Target, the bacterial Lj965 prophage protein: MADDALTQSDADTLLRMEKVPASADTFHFLGFGGRIEVPLVSRDEREKFSLDINRKRIALTTGYQTRARKVVVLARLDFAAPHRNPDGSEVGVPHLHLYREGYGDKWAFAVPDGILSNPADAWQVLHDFMRYCGVVENPNIVRGLFA

Starting design, a 94-residue minibinder: MENEVVREIYELFEEYQELMKKAENKREVYVLLEMFALRLLDILEERGAEVESLAAVERDGKLYVYLEFYDADENEKIKLKLLLYDYNENRIFQ

Co-folded model of the target and the binder:
């Protein structure tokens, strides 16, 4: 999606922007398999976001991301496999993709210290990631019984 | 000719709708939901279908399962909206 480019300043602003639920629906955080998309909106309702959660049964991995303006990935937390950056370097697991102007979400970094309280607990990771992305009011997400 | 994967999914869906009618509380509904999702993924894996989206969402007192998958054998993307349980028609939620 080359036409969806943001300046770095805009992307940084959108990542930090306070986000609240855009839906009264209840979303189930299932213990395996599947992808849910939870709509969020800025407090003034002028910017729209999506919190995406993808739980792969194969490889038993979970991915979390926040998108702005339908398609722009601002941040993605990935537990699946090491990532090779555009400069050829490699980042281990878990890693955090962050939007970089001209690169989209292709750059990944080590997860900053203090962000994840328990990397082994996907439910706790979800909440830590929401805080990292500026979610200030939690959407209605129910923890799956096998999560 | 109907898609065999879809037919299998609907058979499972009907089975779980009947099980849901016997649930005595919300926890039992959630156990059945998780088991339904697990068996759904089993069908898709056995049939070589690639799951693009699987979501369980409660809206207006109804529990929906949304499923999108790609059937590589038929080169076809399939989207299903399955009403698994209606709290409004059951005293459990009252």
């Amino acid at each position: 999606m080359a036409d969806d480019a943001l300046t770095q300043s805009d992307a940084d602003t959108l990542l930090r922007m306070e986000k609240v639920p855009a839906s009264a629906d209840t979303f189930h955080f299932l213990g395996f398999g599947g992808r849910i998309e939870v709509p969020l909106v800025s407090r003034d309702e002028r910017e729209k976001f999506s919190l995406d959660i993808n739980r792969k049964r194969i490889a038993l991995t979970t991915g979390y991301q926040t998108r702005a303006r339908k398609v722009v990935v601002l941040a993605r937390l990935d537990f699946a496999a090491p990532h090779r950056n555009p400069d050829g370097s490699e980042v281990g697991v878990p890693h955090l993709h962050l939007y970089r102007e001209g690169y989209g979400d292709k750059w990944a970094f080590a997860v900053p210290d203090g962000i994840l309280s328990n990397p082994a607990d996907a439910w706790q990771v979800l909440h830590d990631f929401m805080r990292y992305c500026g979610v200030v009011e939690n959407p209605n997400i129910v923890r799956g019984l096998f999560a | 000719m109907e898609n065999e994967v879809v037919r299998e999914i609907y058979e499972l869906f009907e089975e779980y709708q009947e099980l849901m009618k016997k649930a005595e509380n919300k926890r039992e509904v959630y156990v059945l939901l998780e088991m339904f999702a697990l068996r759904l993924l089993d069908i898709l894996e056995e049939r070589g279908a690639e799951v693009e989206s699987l979501a369980a969402v409660e809206r207006d007192g109804k529990l929906y399962v949304y499923l999108e998958f790609y059937d590589a054998d038929e080169n076809e993307k399939i989207k299903l909206k399955l009403l698994l349980y209606d709290y409004n028609e059951n005293r459990i939620f009252q």

The site combined exposed strand edges with neighbouring loops. The binder's first strand made backbone hydrogen bonds from L54, A56 and E58 to target R35, H28 and T26, respectively. Its second helix lay across target H28, the L30–G33 loop and the V142–F146 segment. Salt bridges joined binder D42 and E45 to target R57, and binder R59 to target D25. All structures here were modelled, and all effects on binding were predicted by scoring those models, not measured.

## Step 1: E45D/D73K

The double swap E45D/D73K scored above the starting design and became the working design. In the binder's second helix, D45 kept the salt bridge that E45 had made with target R57, using a shorter acidic side chain. Binder position 73, in a loop, had no lasting contact with the target as either aspartate or lysine. The contacts did not explain the gain, and neither swap could be credited alone.

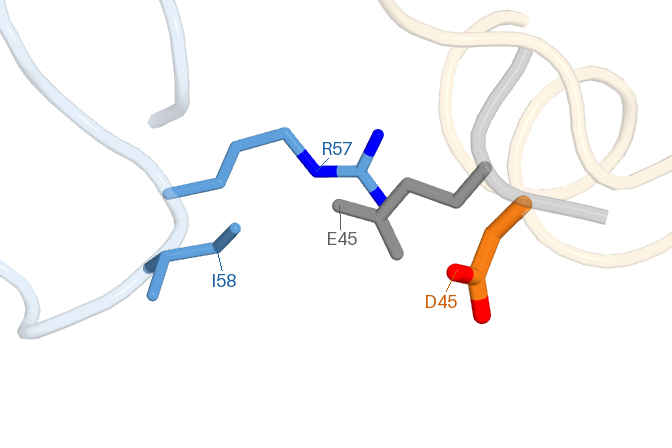
E45D is shown with target R57 and I58, with the old side chain in gray, the new one in orange and target residues in blue. Each close-up shows one of several predicted models, with close polar atoms joined by dashes; the discussion ignores those that don't recur across predictions.

## Step 2: E52Y

E52Y was predicted to bind far worse than the working design and was dropped. E52, in the binder's first strand, had only grazed target R35, yet the tyrosine variant could not be placed reliably on the target. So marginal a contact offered little explanation for the size of the loss.

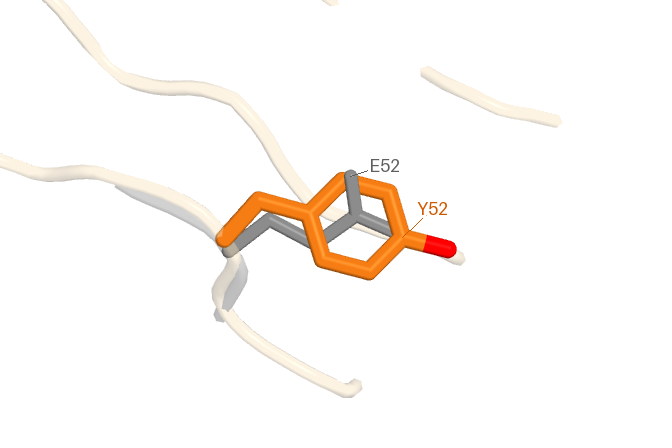
E52Y is overlaid on the earlier design's pose, with no target residue near enough to draw.

## Step 3: S53G

S53G scored far below the working design and was set aside. Binder S53 had made only glancing contact with target R35, and with glycine the binding mode became uncertain. Glycine makes a backbone more flexible and generally suits strands poorly, so it may have loosened the pairing of neighbouring binder L54 with the target.

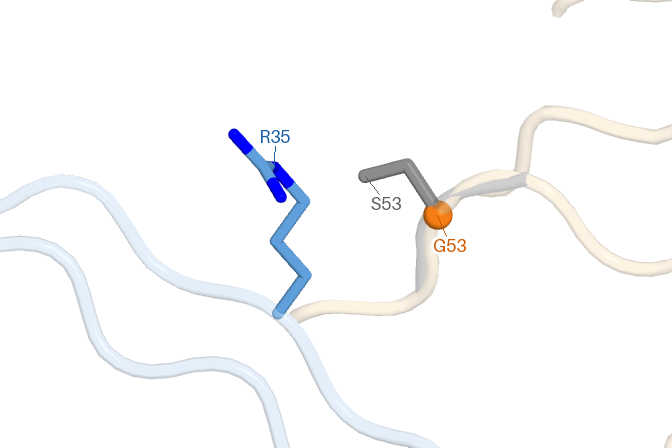
S53G is overlaid on the earlier design's pose beside target R35.

## Step 4: A49V

By the score, A49V was far inferior to the working design, which stayed unchanged. A49 sat in a binder loop without persistent target contact, but the valine variant yielded no dependable model of the complex. No lost contact at this position accounted for that, although the branched side chain may have suited the loop less well.

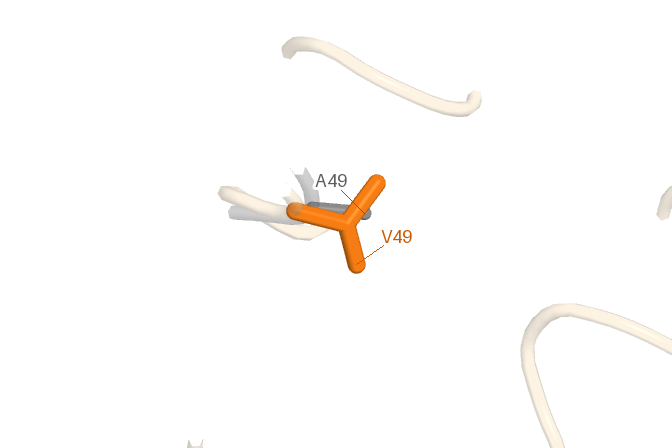
A49V is laid onto the earlier design's pose, with no target residue within drawing range.

## Step 5: E58W

With E58W, the binder was predicted to bind far more weakly, and the swap was discarded. E58, in the binder strand, had rested against target T26 and H28, pairing with the T26 backbone and hydrogen bonding to H28. The variant's position on the target was unresolved. A bulky indole probably could not reproduce the fit and polar contact of glutamate.

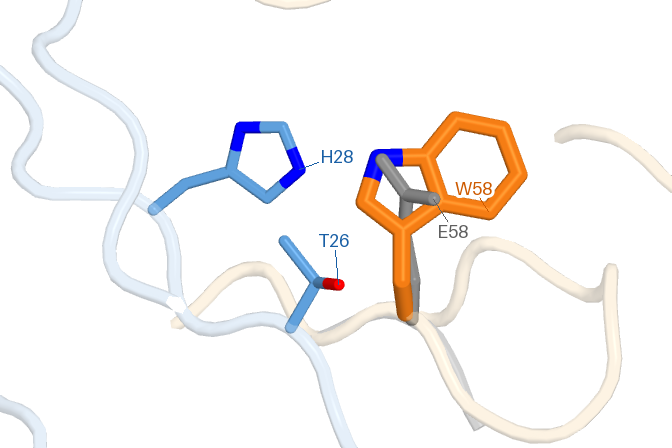
E58W is superimposed on the earlier design's pose with target T26 and H28.

## Step 6: R59M

R59M scored far below the working design and was not kept. In the binder strand, R59 had lain against target D25 and formed a salt bridge with it, whereas the methionine variant had no reliable placement. Methionine is long and flexible but uncharged, which suggested that the charge pair mattered.

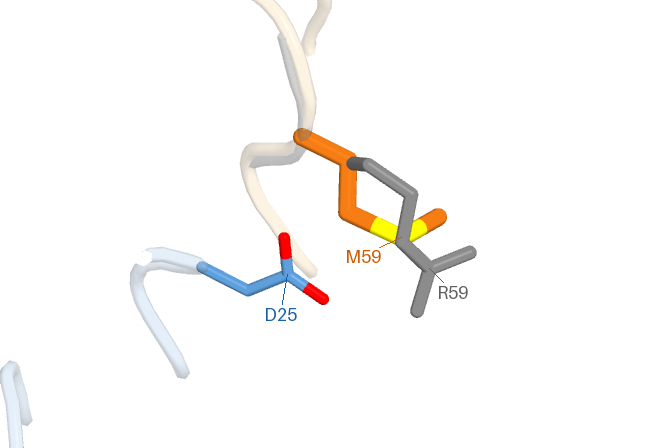
R59M is overlaid on the earlier design's pose next to target D25.

## Step 7: E34R

E34R was far inferior by the score, so glutamate stayed. From the binder's second helix, E34 had nestled against target G144, L145 and F146 and hydrogen bonded to the L145 backbone. No trustworthy complex emerged with arginine. A carboxylate can accept hydrogen bonds from backbone amides, a role that the longer, positively charged arginine presumably could not fill.

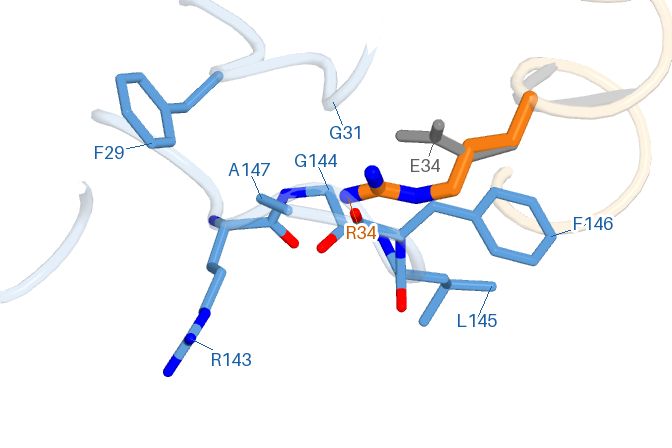
E34R is laid onto the earlier design's pose among target F29, G31, R143, G144, L145, F146 and A147.

## Step 8: E34D

E34D was predicted to bind far worse than the working design and was dropped. Where binder E34 had reached target G144–F146, the aspartate variant's arrangement was uncertain. The swap preserved the charge and removed a single methylene group, implying that this position needed enough length to reach the target backbone as well as an acidic group.

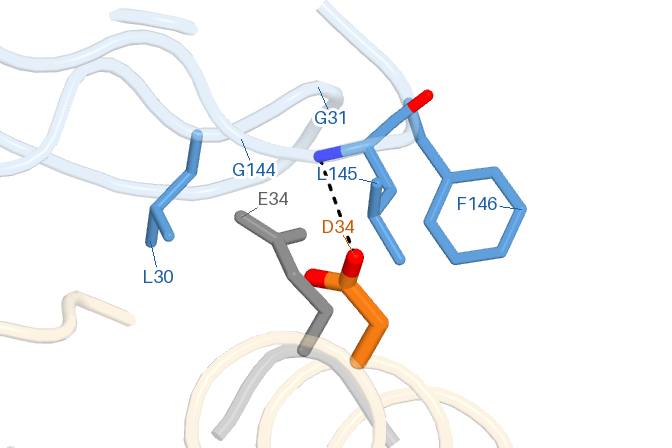
E34D is shown with target L30, G31, G144, L145 and F146.

## Step 9: A55S

A55S was superior by the score and joined E45D/D73K in the working design. In the binder strand, A55 had brushed target R35 and I36, while S55 brushed only R35. Elsewhere, binder L38 lost its contact with target F32. Serine added a hydroxyl with little extra bulk, but no new contact appeared to explain the improvement.

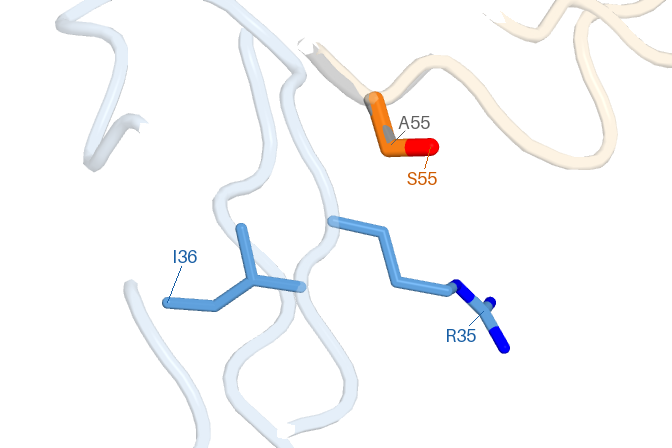
A55S is shown beside target R35 and I36.

## Step 10: R59L

The R59L variant was predicted to bind far more weakly than the working design and was discarded. Leucine could not form the salt bridge from binder R59 to target D25, and no well-defined binding mode was found. As with methionine, a hydrophobic side chain seemed a poor substitute opposite the target's acid.

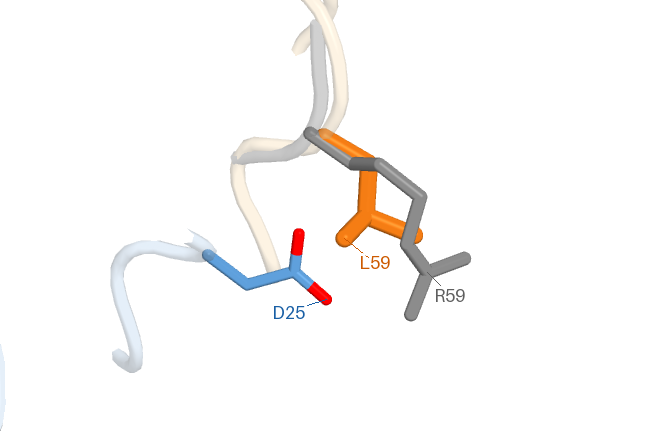
R59L is superimposed on the earlier design's pose with target D25.

## Step 11: L41W

L41W was predicted to bind more tightly and was carried into the working design. In the binder's second helix, L41 had by this stage rested against target R57. W41 kept that contact, extended over target F32 and G33, and hydrogen bonded to the F32 backbone. Nearby, binder L38 regained target F32, while binder E34 gained contact with target L30 and a hydrogen bond to the G31 backbone.

Tryptophan offers both a broad, flat surface and a ring NH donor. That combination plausibly suited this glycine-rich target loop, where the backbone was accessible.

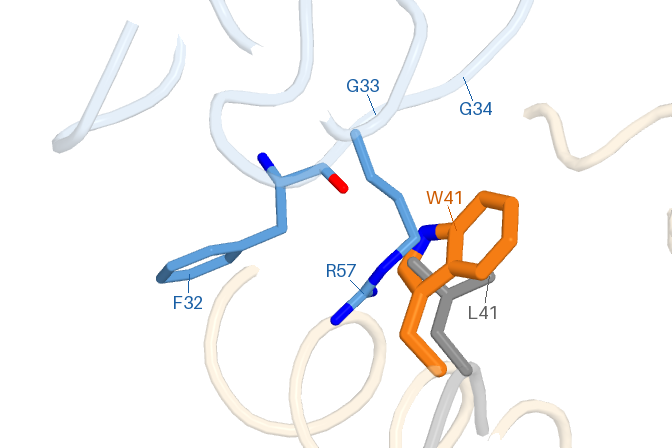
L41W is shown with target F32, G33, G34 and R57.

## Step 12: A49V

Repeated on the updated working design, A49V scored below it and was left out. This time the complex could be modelled, and neither residue at binder position 49 engaged the target steadily. However, binder E34 lost target L30 and moved its hydrogen bond from the G31 backbone to that of L145, while binder L38 shifted from target F32 to F146. Valine may therefore have acted indirectly, by changing how the helix sat.

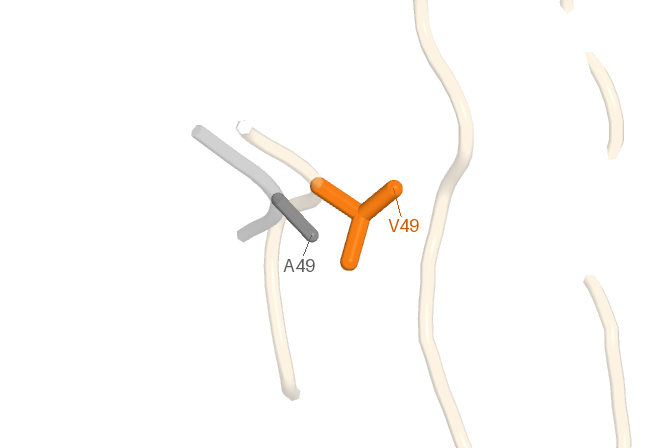
A49V is shown with no target residue close enough to include.

## Step 13: E34D/S53G

Together, E34D/S53G were far inferior by the score, and neither was retained. Binder E34 had contacted target L30 and G144–F146 and bonded to the G31 backbone, while binder S53 had leaned on target R35. The variant could not be positioned with confidence. The loss could not be divided between the swaps, although each alone had scored far below an earlier working design.

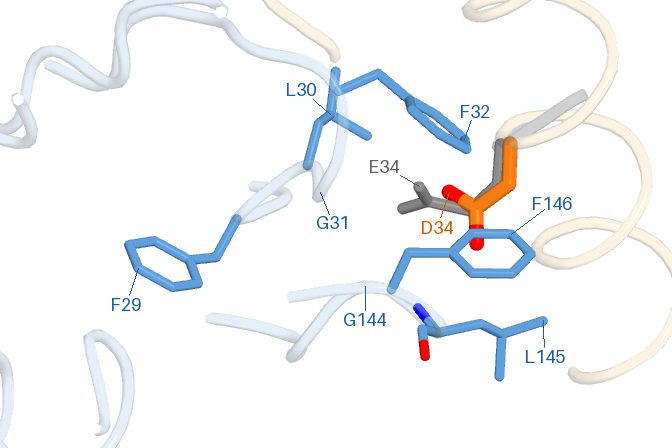
E34D is overlaid on the earlier design's pose with target F29, L30, G31, F32, G144, L145 and F146.

## Step 14: V57Q

V57Q was predicted to bind far worse, and the working design kept valine. In the binder strand, V57 had sat against target D25 and F27. Q57 preserved both contacts and added a hydrogen bond to D25, while binder S53 lost contact with target R35. Valine favors strands and offers a nonpolar partner for phenylalanine, and those properties may have been worth more than the extra hydrogen bond.

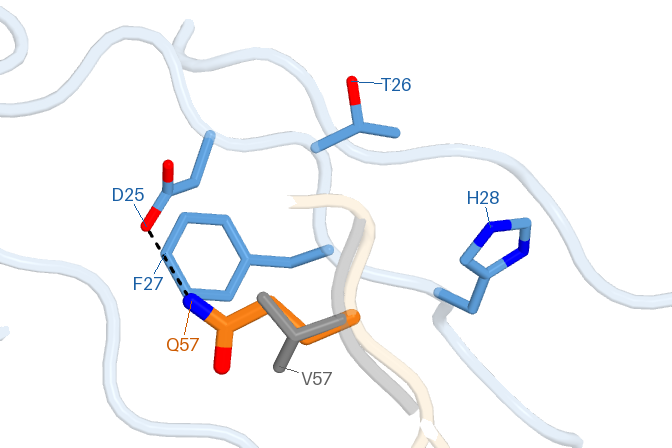
V57Q is shown alongside target D25, T26, F27 and H28.

## Step 15: E34R

Tried with S55 and W41 now present, E34R scored far below the working design and was rejected. Binder E34 had fitted between target L30 and G144–F146, bonded to the G31 backbone, whereas arginine again left the complex ill defined. The intervening gains apparently had not relaxed the preference for glutamate.

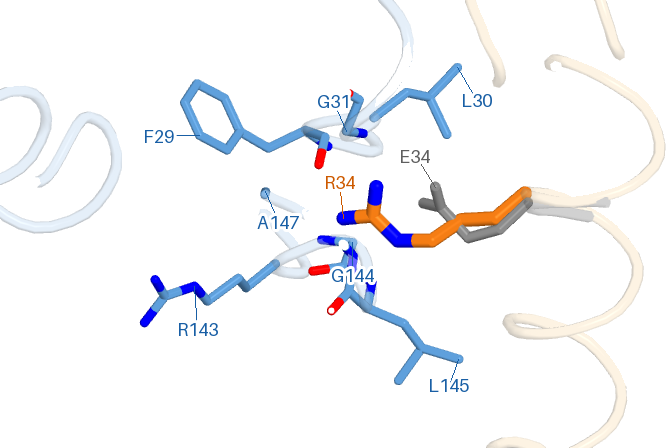
E34R is laid onto the earlier design's pose among target F29, L30, G31, R143, G144, L145, F146 and A147.

## Final design

The best design overall carried E45D/D73K, A55S and L41W: MENEVVREIYELFEEYQELMKKAENKREVYVLLEMFALRLWDILDERGAEVESLSAVERDGKLYVYLEFYDAKENEKIKLKLLLYDYNENRIFQ

It was predicted to bind far better than the starting design, and its interface was modelled with confidence.

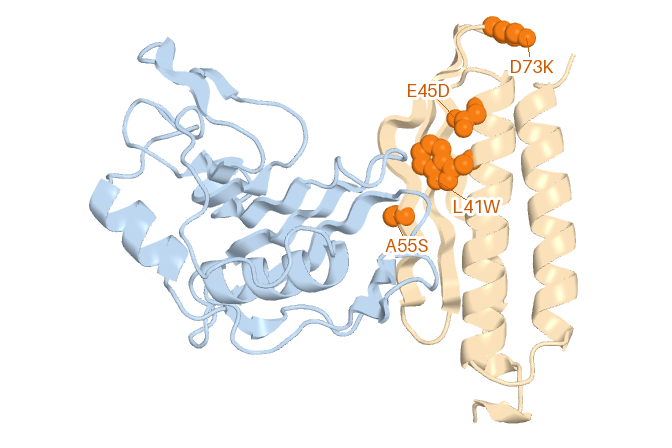
The whole final complex is shown with the target in pale blue, the binder in pale orange and the side chains that differ from the start as orange spheres.

## What the target wanted from a binder

The predictions favored a binder strand paired through the backbones of L54, A56 and E58 with target R35, H28 and T26. Along it, they preferred nonpolar V57 against target F27, hydrogen-bonding E58 beside target H28, positively charged R59 opposite target D25, and serine at binder positions 53 and 55.

On the binder helix, they favored glutamate at 34, long enough to reach the target's loop backbone, and tryptophan at 41 across target F32 and G33. An acid at 45 maintained the salt bridge to target R57. Binder Y30, V31, L33 and L38 supplied the surrounding hydrophobic contacts, although they were never varied.

The predictions argued against shortening binder E34 or reversing its charge, making R59 hydrophobic, or introducing tryptophan at 58, glutamine at 57 or glycine at 53. They also disfavored tyrosine at 52 and valine at 49, so even binder positions with little or no target contact were not necessarily free to change.